User: Here are a polyketide cyclase from Undibacterium and an 82-residue minibinder designed against it. How does the starting design sit?

Target: MATHIYNAIEIQRPVRQVFDYACSPTHWPDWHPPSLKLYMDHAGIATSGTRFEEDVRAGGRTGHLVWTVTECQDLQRWTGQATVDNGARLTVSYQFSAAPAGTLFERHLHYDLPNPLLNILNFLILRRRIAEESALSLRQLQAVLEAG

Starting binder: HFESLSPREQRAVLREERDREMYREMMPIAYAFLDRNGVGAVLGPAAAAREAREGPGERRRTILRVARQAFDGLMIVIAALQ

Predicted structure:
Amino acid sequence: MATHIYNAIEIQRPVRQVFDYACSPTHWPDWHPPSLKLYMDHAGIATSGTRFEEDVRAGGRTGHLVWTVTECQDLQRWTGQATVDNGARLTVSYQFSAAPAGTLFERHLHYDLPNPLLNILNFLILRRRIAEESALSLRQLQAVLEAG
Amino acid sequence: HFESLSPREQRAVLREERDREMYREMMPIAYAFLDRNGVGAVLGPAAAAREAREGPGERRRTILRVARQAFDGLMIVIAALQ
């Protein structure tokens, strides 16, 4: 069963700056605190067809993700799909548009969990926690970009 | 002690406490699910067959292990999606 989580934030910076930063995964540890390390051939924007890997930390454990960029429309849209080493599947989509004082950044998260126990825990507890943590990440993105 | 940590270190400590609280919330639910439905609901029919041959103490240890593995997997998903 797939779960969808939506968050949005206005960032007082030009779309070019927001897009370039958010769509360069080597910057993700700056605004996604559990993101530890990105394995990419180059720094910079991950365009359509790019494959890269990520290590994340959760408590005393490290997870490994394999990402593929499935869409990159400059200044408009970015989509990545990942598999987690525990069998979960993720899709992350960014949308960028002009706002009166900068950029509206929208993030859609979709994920599938591999078994009924995880889906029950997701329904009762986890989806709320993920939504809260995702909103915090967007505030950190805003803070990092507006400081620079 | 806590006040002497950097802001980044303080956030890490608070996240660890939230994770422990989530563990305490989720583990009874996971245990009850596995006890009622069997480990085969997660691991499939071969595991269900092995579970059917276990004594109560052995089965309890199996349920706890599967529940902890499920929790660890969810924590990784939170980290990946936060």

Model: All structures here are computed, and each effect reflects a prediction about the interface, not a measurement.

The binder mainly uses its first and fourth helices. On helix 1, Met22, Met26, Ile29, Ala30 and Phe33 follow a largely hydrophobic target helix that includes Leu117, Leu121 and Ile125. Binder Val42, from helix 2, also covers target Leu117. Helix 4 lies between that target helix and the strands bearing Arg61 and Leu65, while the binder's tail reaches target Arg107 and Leu109.

Each step mutates the best binder so far, the incumbent, and is judged against it.

User: Can you tell me whether F71L improves predicted affinity?

Model: Yes, predicted affinity improves greatly, and this variant becomes the incumbent. Phe71, on binder helix 4, has no stable target contact, and Leu71 only grazes target Leu121. Elsewhere, binder Arg15 gains packing against target Pro34. The smaller side chain may let the helices settle differently, but its own contact hardly explains so large a gain.

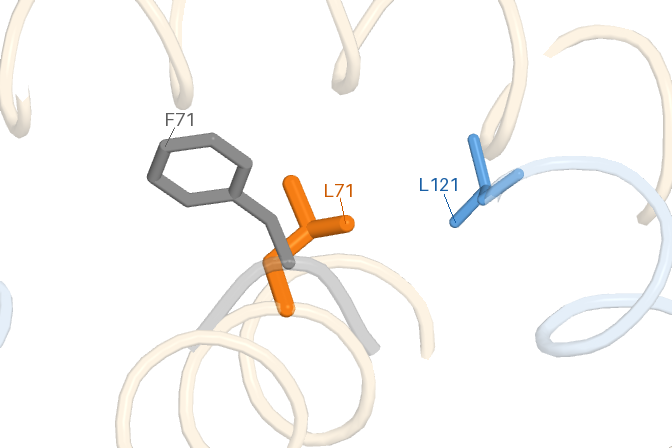
F71L beside target Leu121, with the old side chain gray, the new one orange and the target's residues blue. In every panel, a dashed line is a polar contact in that particular model; the text follows the consensus of the predictions, so the two can differ.

User: Give me a call on D35E with G73D: keep, cut, or indifferent?

Model: Cut; predicted binding worsens. Binder position 35 stays clear of the target either way. On helix 4, Gly73 skims target Val84 and Asn86, whereas Asp73 rests against Asn86 with a backbone hydrogen bond. Binder Asp19, meanwhile, loses target Gly59. A carboxylate may be costly in so close a spot, though neither mutation is tested alone.

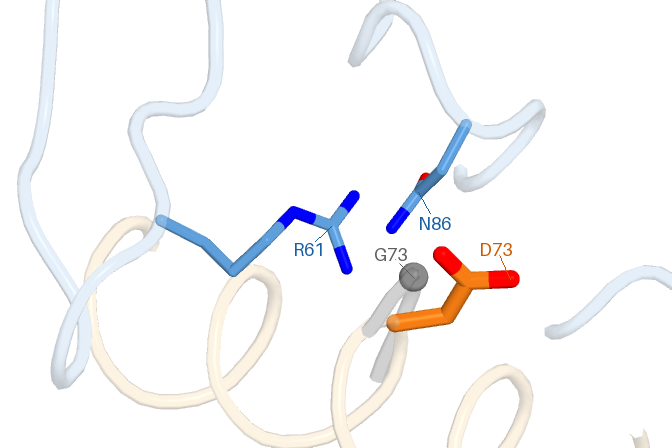
G73D with target Arg61 and Asn86.

User: Would F33Y be expected to disrupt binding?

Model: No, modelled binding looks undisturbed, and the incumbent stays. Phe33, on helix 1, covers target Pro116, Leu117 and Ile120. Tyrosine gives up Pro116 but holds the others, suggesting that the aromatic ring still serves and the hydroxyl adds little.

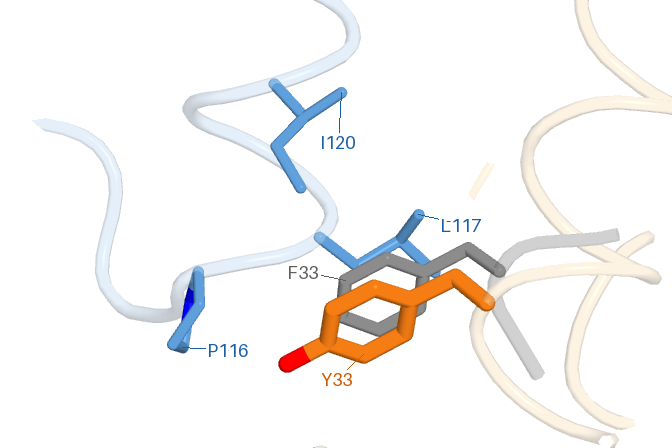
F33Y with target Pro116, Leu117 and Ile120.

User: Up, down, or flat: how does Y23G with E25D affect predicted binding?

Model: Down, sharply, in the prediction. On helix 1, Tyr23 leans on target Gly59 and Glu25 on target Ile125, and neither replacement keeps a lasting contact. Glycine and aspartate are also poorer helix formers, so lost reach and a less stable helix could both contribute.

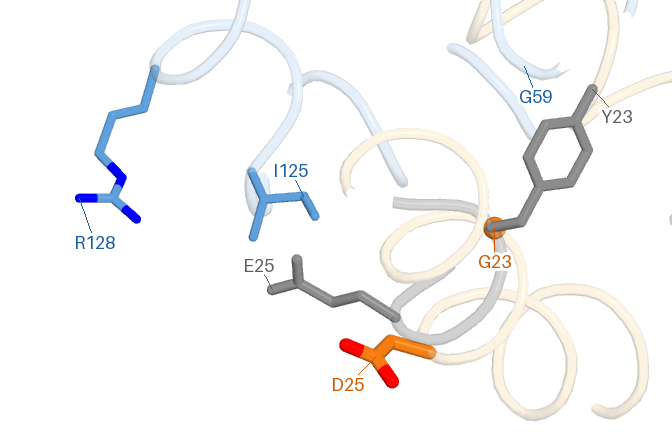
Y23G and E25D with target Gly59, Ile125 and Arg128.

User: Does L74N with A79W improve computed affinity?

Model: No, computed affinity drops steeply. Both sit on helix 4. Leu74 touches target Leu113, Leu118, Leu121 and Leu126, of which asparagine retains only Leu118. Ala79 fits against target Pro34 and Val56, while tryptophan trades Val56 for Ala58. A polar amide among leucines, a bulky ring in a small space, or both may be responsible.

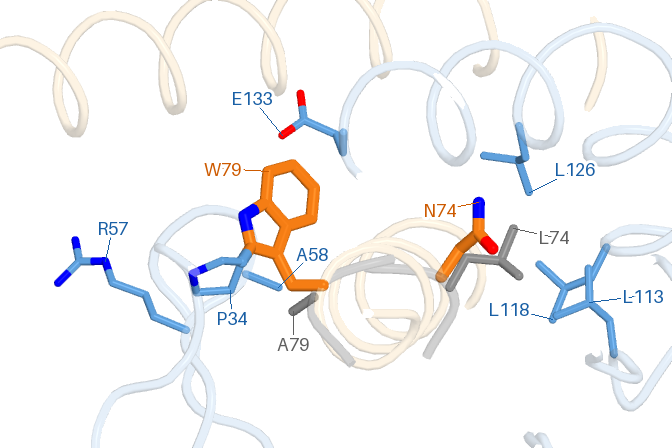
L74N and A79W with target Pro34, Ala58, Leu113, Leu118 and Leu126.

User: Keep, cut, or indifferent on R8S with L81D?

Model: Keep; predicted binding improves, and both mutations enter the incumbent. On helix 1, Ser8 drops the hydrogen bond Arg8 makes to the backbone of target Pro29. In the tail, Leu81 lies among target Leu90, Leu109, Tyr111 and Ile130. Asp81 keeps Leu109, forms a salt bridge with target Arg107 and hydrogen-bonds to target Ser134. Those polar partners plausibly repay the lost packing, though this step alone cannot divide the credit.

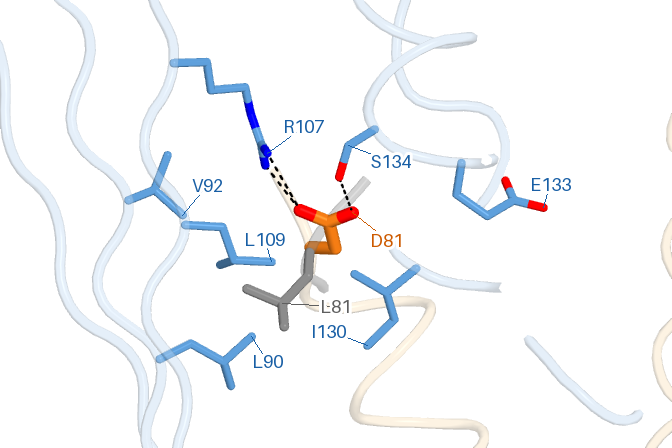
L81D with target Leu90, Arg107, Leu109, Ile130 and Ser134.

User: Would I76T with D81E disrupt modelled binding?

Model: Yes, modelled binding is weakened. Ile76, on helix 4, contacts target Gly63 and Val84; threonine keeps Val84 and hydrogen-bonds to target Arg61. Glu81 preserves aspartate's links to target Arg107 and Ser134 and adds His32 and Ile130. These contacts offer no clear reason for the decline.

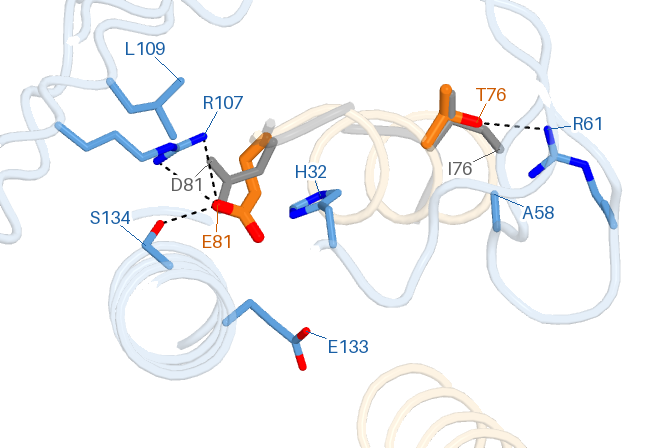
I76T and D81E with target His32, Arg61, Arg107, Leu109 and Ser134.

User: Is the prediction up, down, or flat for I29V with I78Y?

Model: Flat, as predicted binding goes, so the pair is not adopted. On helix 1, shortening Ile29 keeps target Leu121 but loses Leu124. On helix 4, Tyr78 retains isoleucine's contacts with target Leu126 and Arg129 and extends to Ala58 and Glu133. A loss and a gain may cancel, or both may be unimportant.

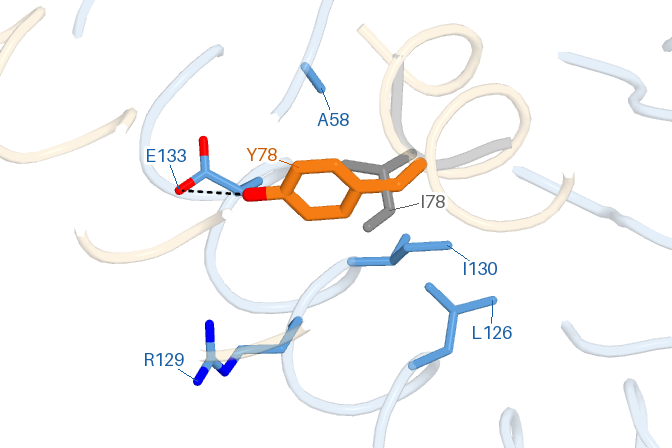
I78Y with target Ala58, Leu126, Arg129, Ile130 and Glu133.

User: Could you say whether D81L improves predicted affinity?

Model: No, predicted affinity drops. Leucine recovers its hydrophobic contacts with target Leu90, Tyr111 and Ile130, but forfeits the salt bridge to Arg107 and the hydrogen bond to Ser134. Because binder Ser8 stays in place, this isolates position 81: aspartate is preferred to leucine, probably for those polar interactions.

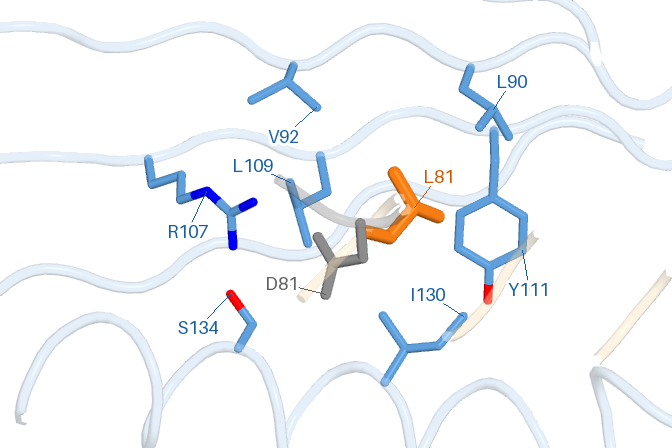
D81L with target Leu90, Arg107, Leu109, Tyr111 and Ser134.

User: What is your call on A30M with F33M: keep, cut, or indifferent?

Model: Cut; computed binding is far worse. On helix 1, Ala30 sits against target Leu117, while Met30 reaches Leu118 and Leu121 instead. Met33 exchanges the ring's contact with target Pro116 for Leu121. Binder Leu34 and Val42 both lose target Leu117, which suggests that the pair upsets a close fit around that leucine.

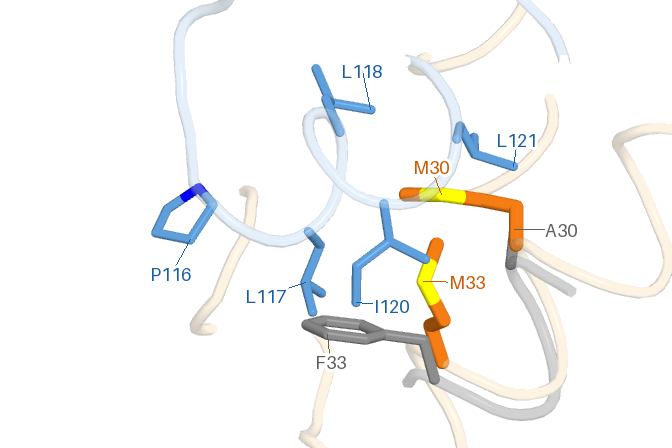
A30M and F33M with target Pro116, Leu117, Leu118, Ile120 and Leu121.

User: Would Y23D with L74A disrupt predicted binding?

Model: No, predicted binding looks much the same, and the incumbent stands. Binder Tyr23 only brushes target Gly59 and Arg61 at this point, and aspartate makes no regular contact. Ala74 surrenders target Leu113, Leu118 and Leu121 but meets Leu126, as binder Met26 now does too. Neither large side chain seems essential here, perhaps because nearby packing compensates.

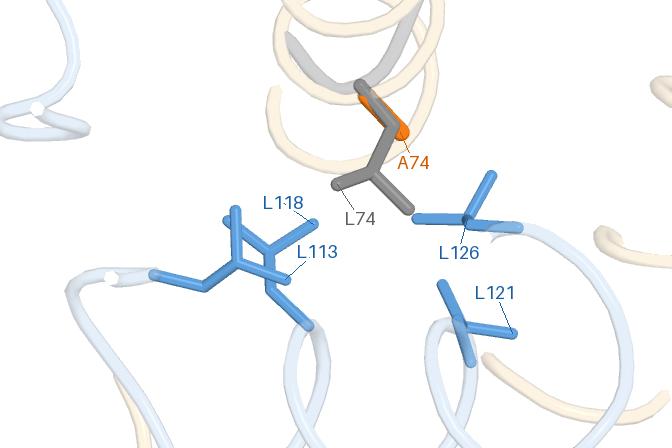
L74A with target Leu113, Leu118, Leu121 and Leu126.

User: Up, down, or flat: what does F33I do to modelled binding?

Model: Down, by a large margin in the model. Ile33 holds target Leu117 and Ile120 and loses Pro116. Tyrosine loses Pro116 harmlessly, so that is unlikely to be the cause. Here binder Ile29 also leaves target Leu124, and binder Ala30 leaves target Leu117. A flat ring may seat this stretch of helix 1 in a way that a branched aliphatic chain cannot.

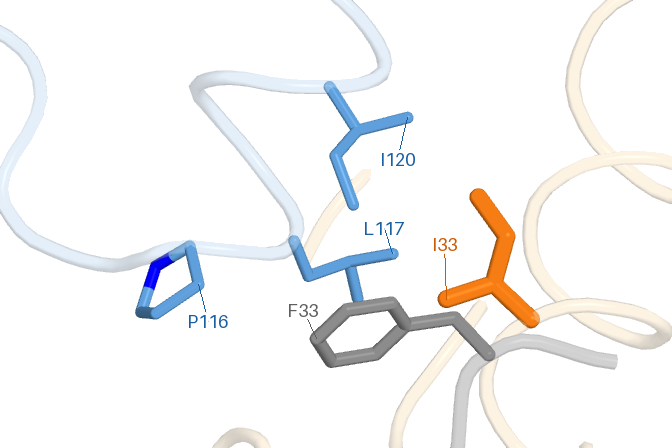
F33I with target Pro116, Leu117 and Ile120.

User: Is M26W expected to improve affinity?

Model: No, expected affinity falls heavily. Met26, on helix 1, nestles against target Leu121 and Ile125. Tryptophan keeps both and adds Leu124, but binder Ile29 loses that same leucine and binder Met22 loses target Leu126. The rigid ring appears to gain its contact at its neighbours' expense.

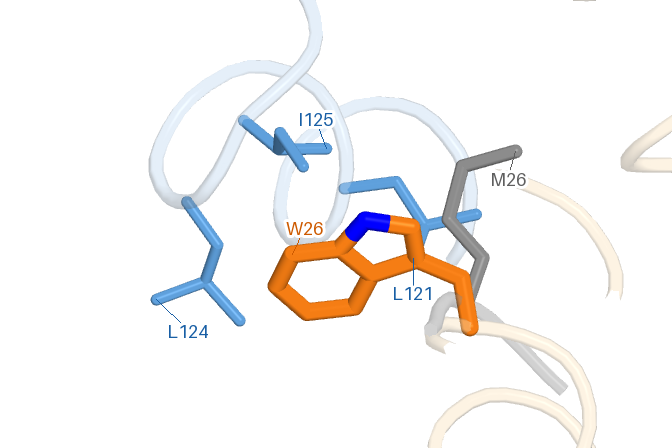
M26W with target Leu121, Leu124 and Ile125.

User: Keep, cut, or indifferent for V77I?

Model: Cut; modelled binding worsens. Val77, on helix 4, lightly touches a pocket lined by target Val84, Asn86, Ala88, Leu90, Leu113 and Ile130. Isoleucine presses on Ala88, with no contact changes elsewhere. The pocket may simply lack room for the extra carbon.

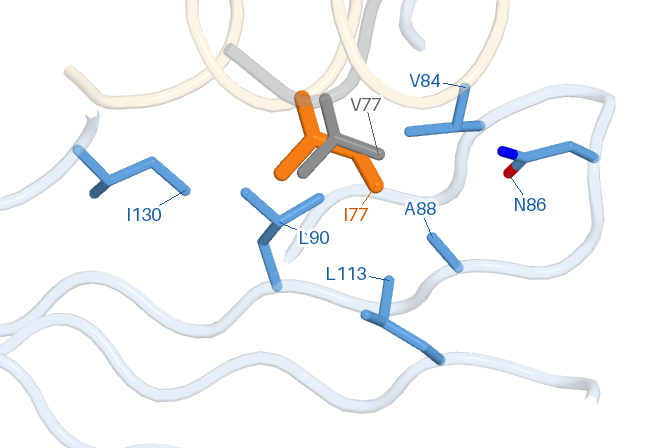
V77I with target Val84, Asn86, Ala88, Leu90, Leu113 and Ile130.

User: Would L74F with A80K disrupt computed binding?

Model: Yes, computed binding is severely disrupted. On helix 4, Phe74 swaps target Leu121 for Leu126. Ala80 faces target Leu65 and Leu90, and lysine pushes on to Trp28 and Trp67, with a hydrogen bond to His32 and a salt bridge to Glu54. Burying a long, charged chain may cost more than these bonds return, although the phenylalanine could share the blame.

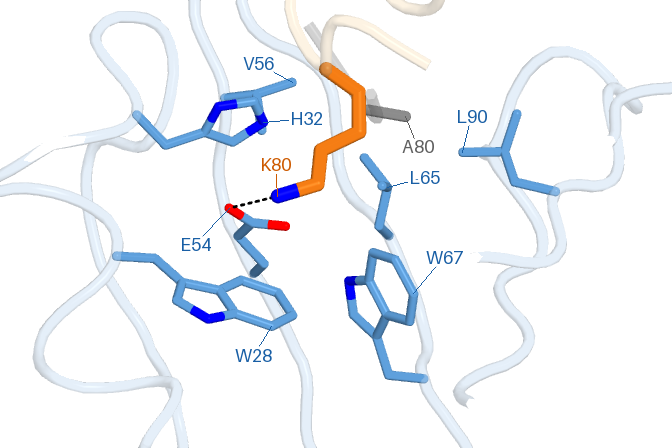
A80K with target Trp28, His32, Glu54, Leu65, Trp67 and Leu90.

User: Does R15I with V77A send predicted binding up, down, or leave it flat?

Model: Down, and the predicted loss is large. Arg15, on helix 1, lies against target Pro33 and Pro34 and pairs with Glu133. Isoleucine keeps only Pro33, although it removes a like charge near target Arg129. Binder Ala77 no longer reaches target Asn86, Leu113 or Ile130. Either the missing salt bridge or an underfilled pocket could account for it.

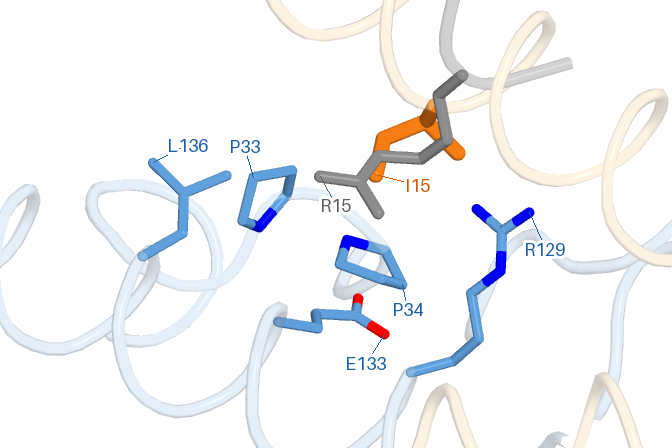
R15I with target Pro33, Pro34, Arg129 and Glu133.

User: Can you tell me whether V42H with D72W improves modelled affinity?

Model: No, modelled affinity drops a long way. On helix 2, His42 keeps valine's contacts with target Asn115 and Leu117, adding Leu118 and a hydrogen bond to Asn115. On helix 4, Trp72 spreads over target Ala58, Arg61 and Thr62 but cannot replace Asp72's salt bridge to Arg61. Losing that charge pair is one plausible cause, and crowding at either site is another.

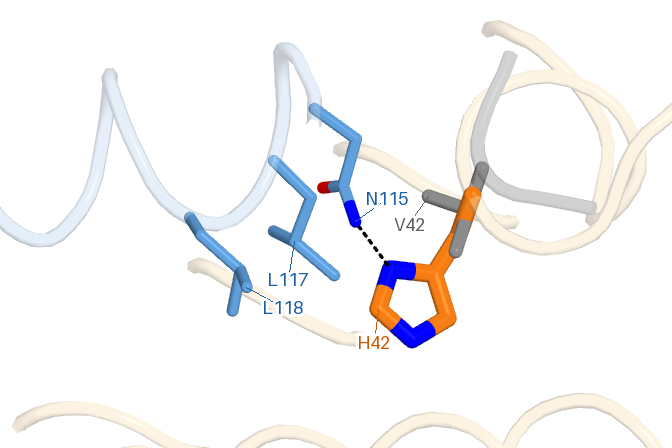
V42H with target Asn115, Leu117 and Leu118.

User: Give me a call on V42R with A79M: keep, cut, or indifferent?

Model: Cut; predicted binding is much worse. In the incumbent, Val42 meets target Asn115 and Leu117, and Ala79 meets target Pro34 and Val56. The variant cannot be placed reliably on the target, so its contacts are unknown. Both replacements are longer, but crowding is only a guess.

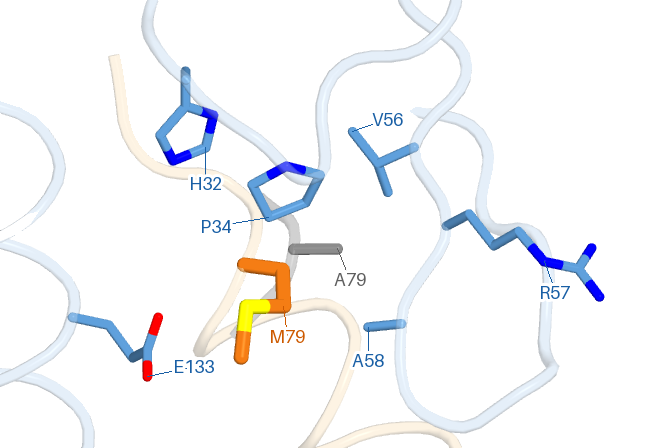
A79M with target His32, Pro34, Val56 and Ala58.

User: Would A70Q with I78Y disrupt predicted binding?

Model: No, it enhances predicted binding, and both mutations are kept. On helix 4, Ala70 scarcely reaches target Leu117 and Leu118, whereas glutamine lies against Leu117 and hydrogen-bonds to Asn115. Tyr78 again adds target Ala58 and Glu133 to isoleucine's contacts, now with a hydrogen bond to Arg129. Since I78Y is neutral alongside I29V, Gln70 may supply the gain, or Val29 may mask a benefit of tyrosine in that pairing.

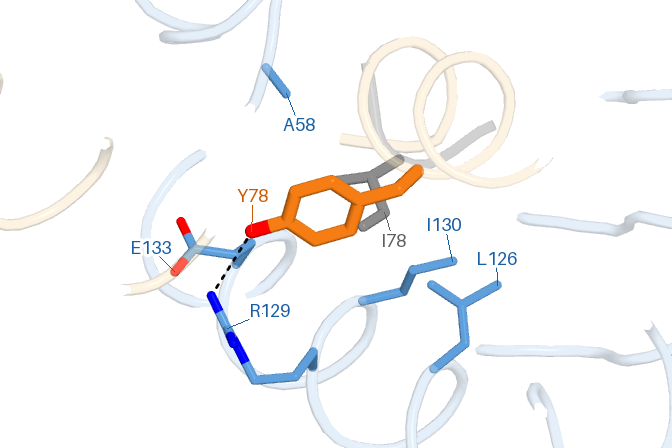
I78Y among target Ala58, Leu126, Arg129, Ile130 and Glu133.

User: Which design ranks best overall?

Model: The one carrying R8S, A70Q, F71L, I78Y and L81D. Its predicted binding is far better than the starting design's, and its interface is modelled with confidence.

Final binder: HFESLSPSEQRAVLREERDREMYREMMPIAYAFLDRNGVGAVLGPAAAAREAREGPGERRRTILRVARQQLDGLMIVYAADQ

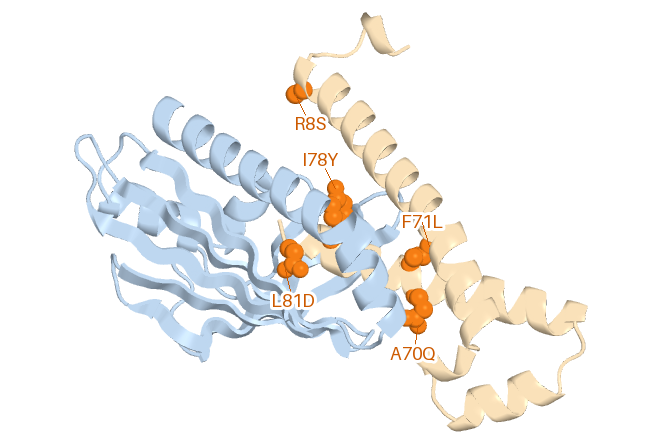
The whole final complex, with the target pale blue, the binder pale orange and side chains that differ from the start as orange spheres.

User: So what does this target want from a binder?

Model: The predictions favor a closely fitted hydrophobic face on helix 1, laid along the target from Pro116 to Leu126. That means an aromatic ring at binder position 33, methionine over tryptophan at 26, and probably a small residue at 30, with Val42 alongside.

On helix 4, they favor leucine over phenylalanine at 71, despite its minimal contact, and valine over isoleucine at 77. Paired mutations give less certain support for alanines at 79 and 80 and for Gln70 with Tyr78. Position 74 tolerates alanine, at least together with Y23D.

Around this core, they appear to favor complementary charges: binder Arg15 near target Glu133, and binder Asp72 near target Arg61. Aspartate beats leucine at binder position 81, although its salt bridge to target Arg107 is absent from the final model, where it lies against target Tyr111 and Ile130.

They argue against bulky replacements at binder positions 42, 72, 79 and 80, and against trimming 23 and 25 together, though all that evidence comes from pairs. A larger side chain often touches more of this target while the design ranks lower, so judge each new contact by what its neighbours give up.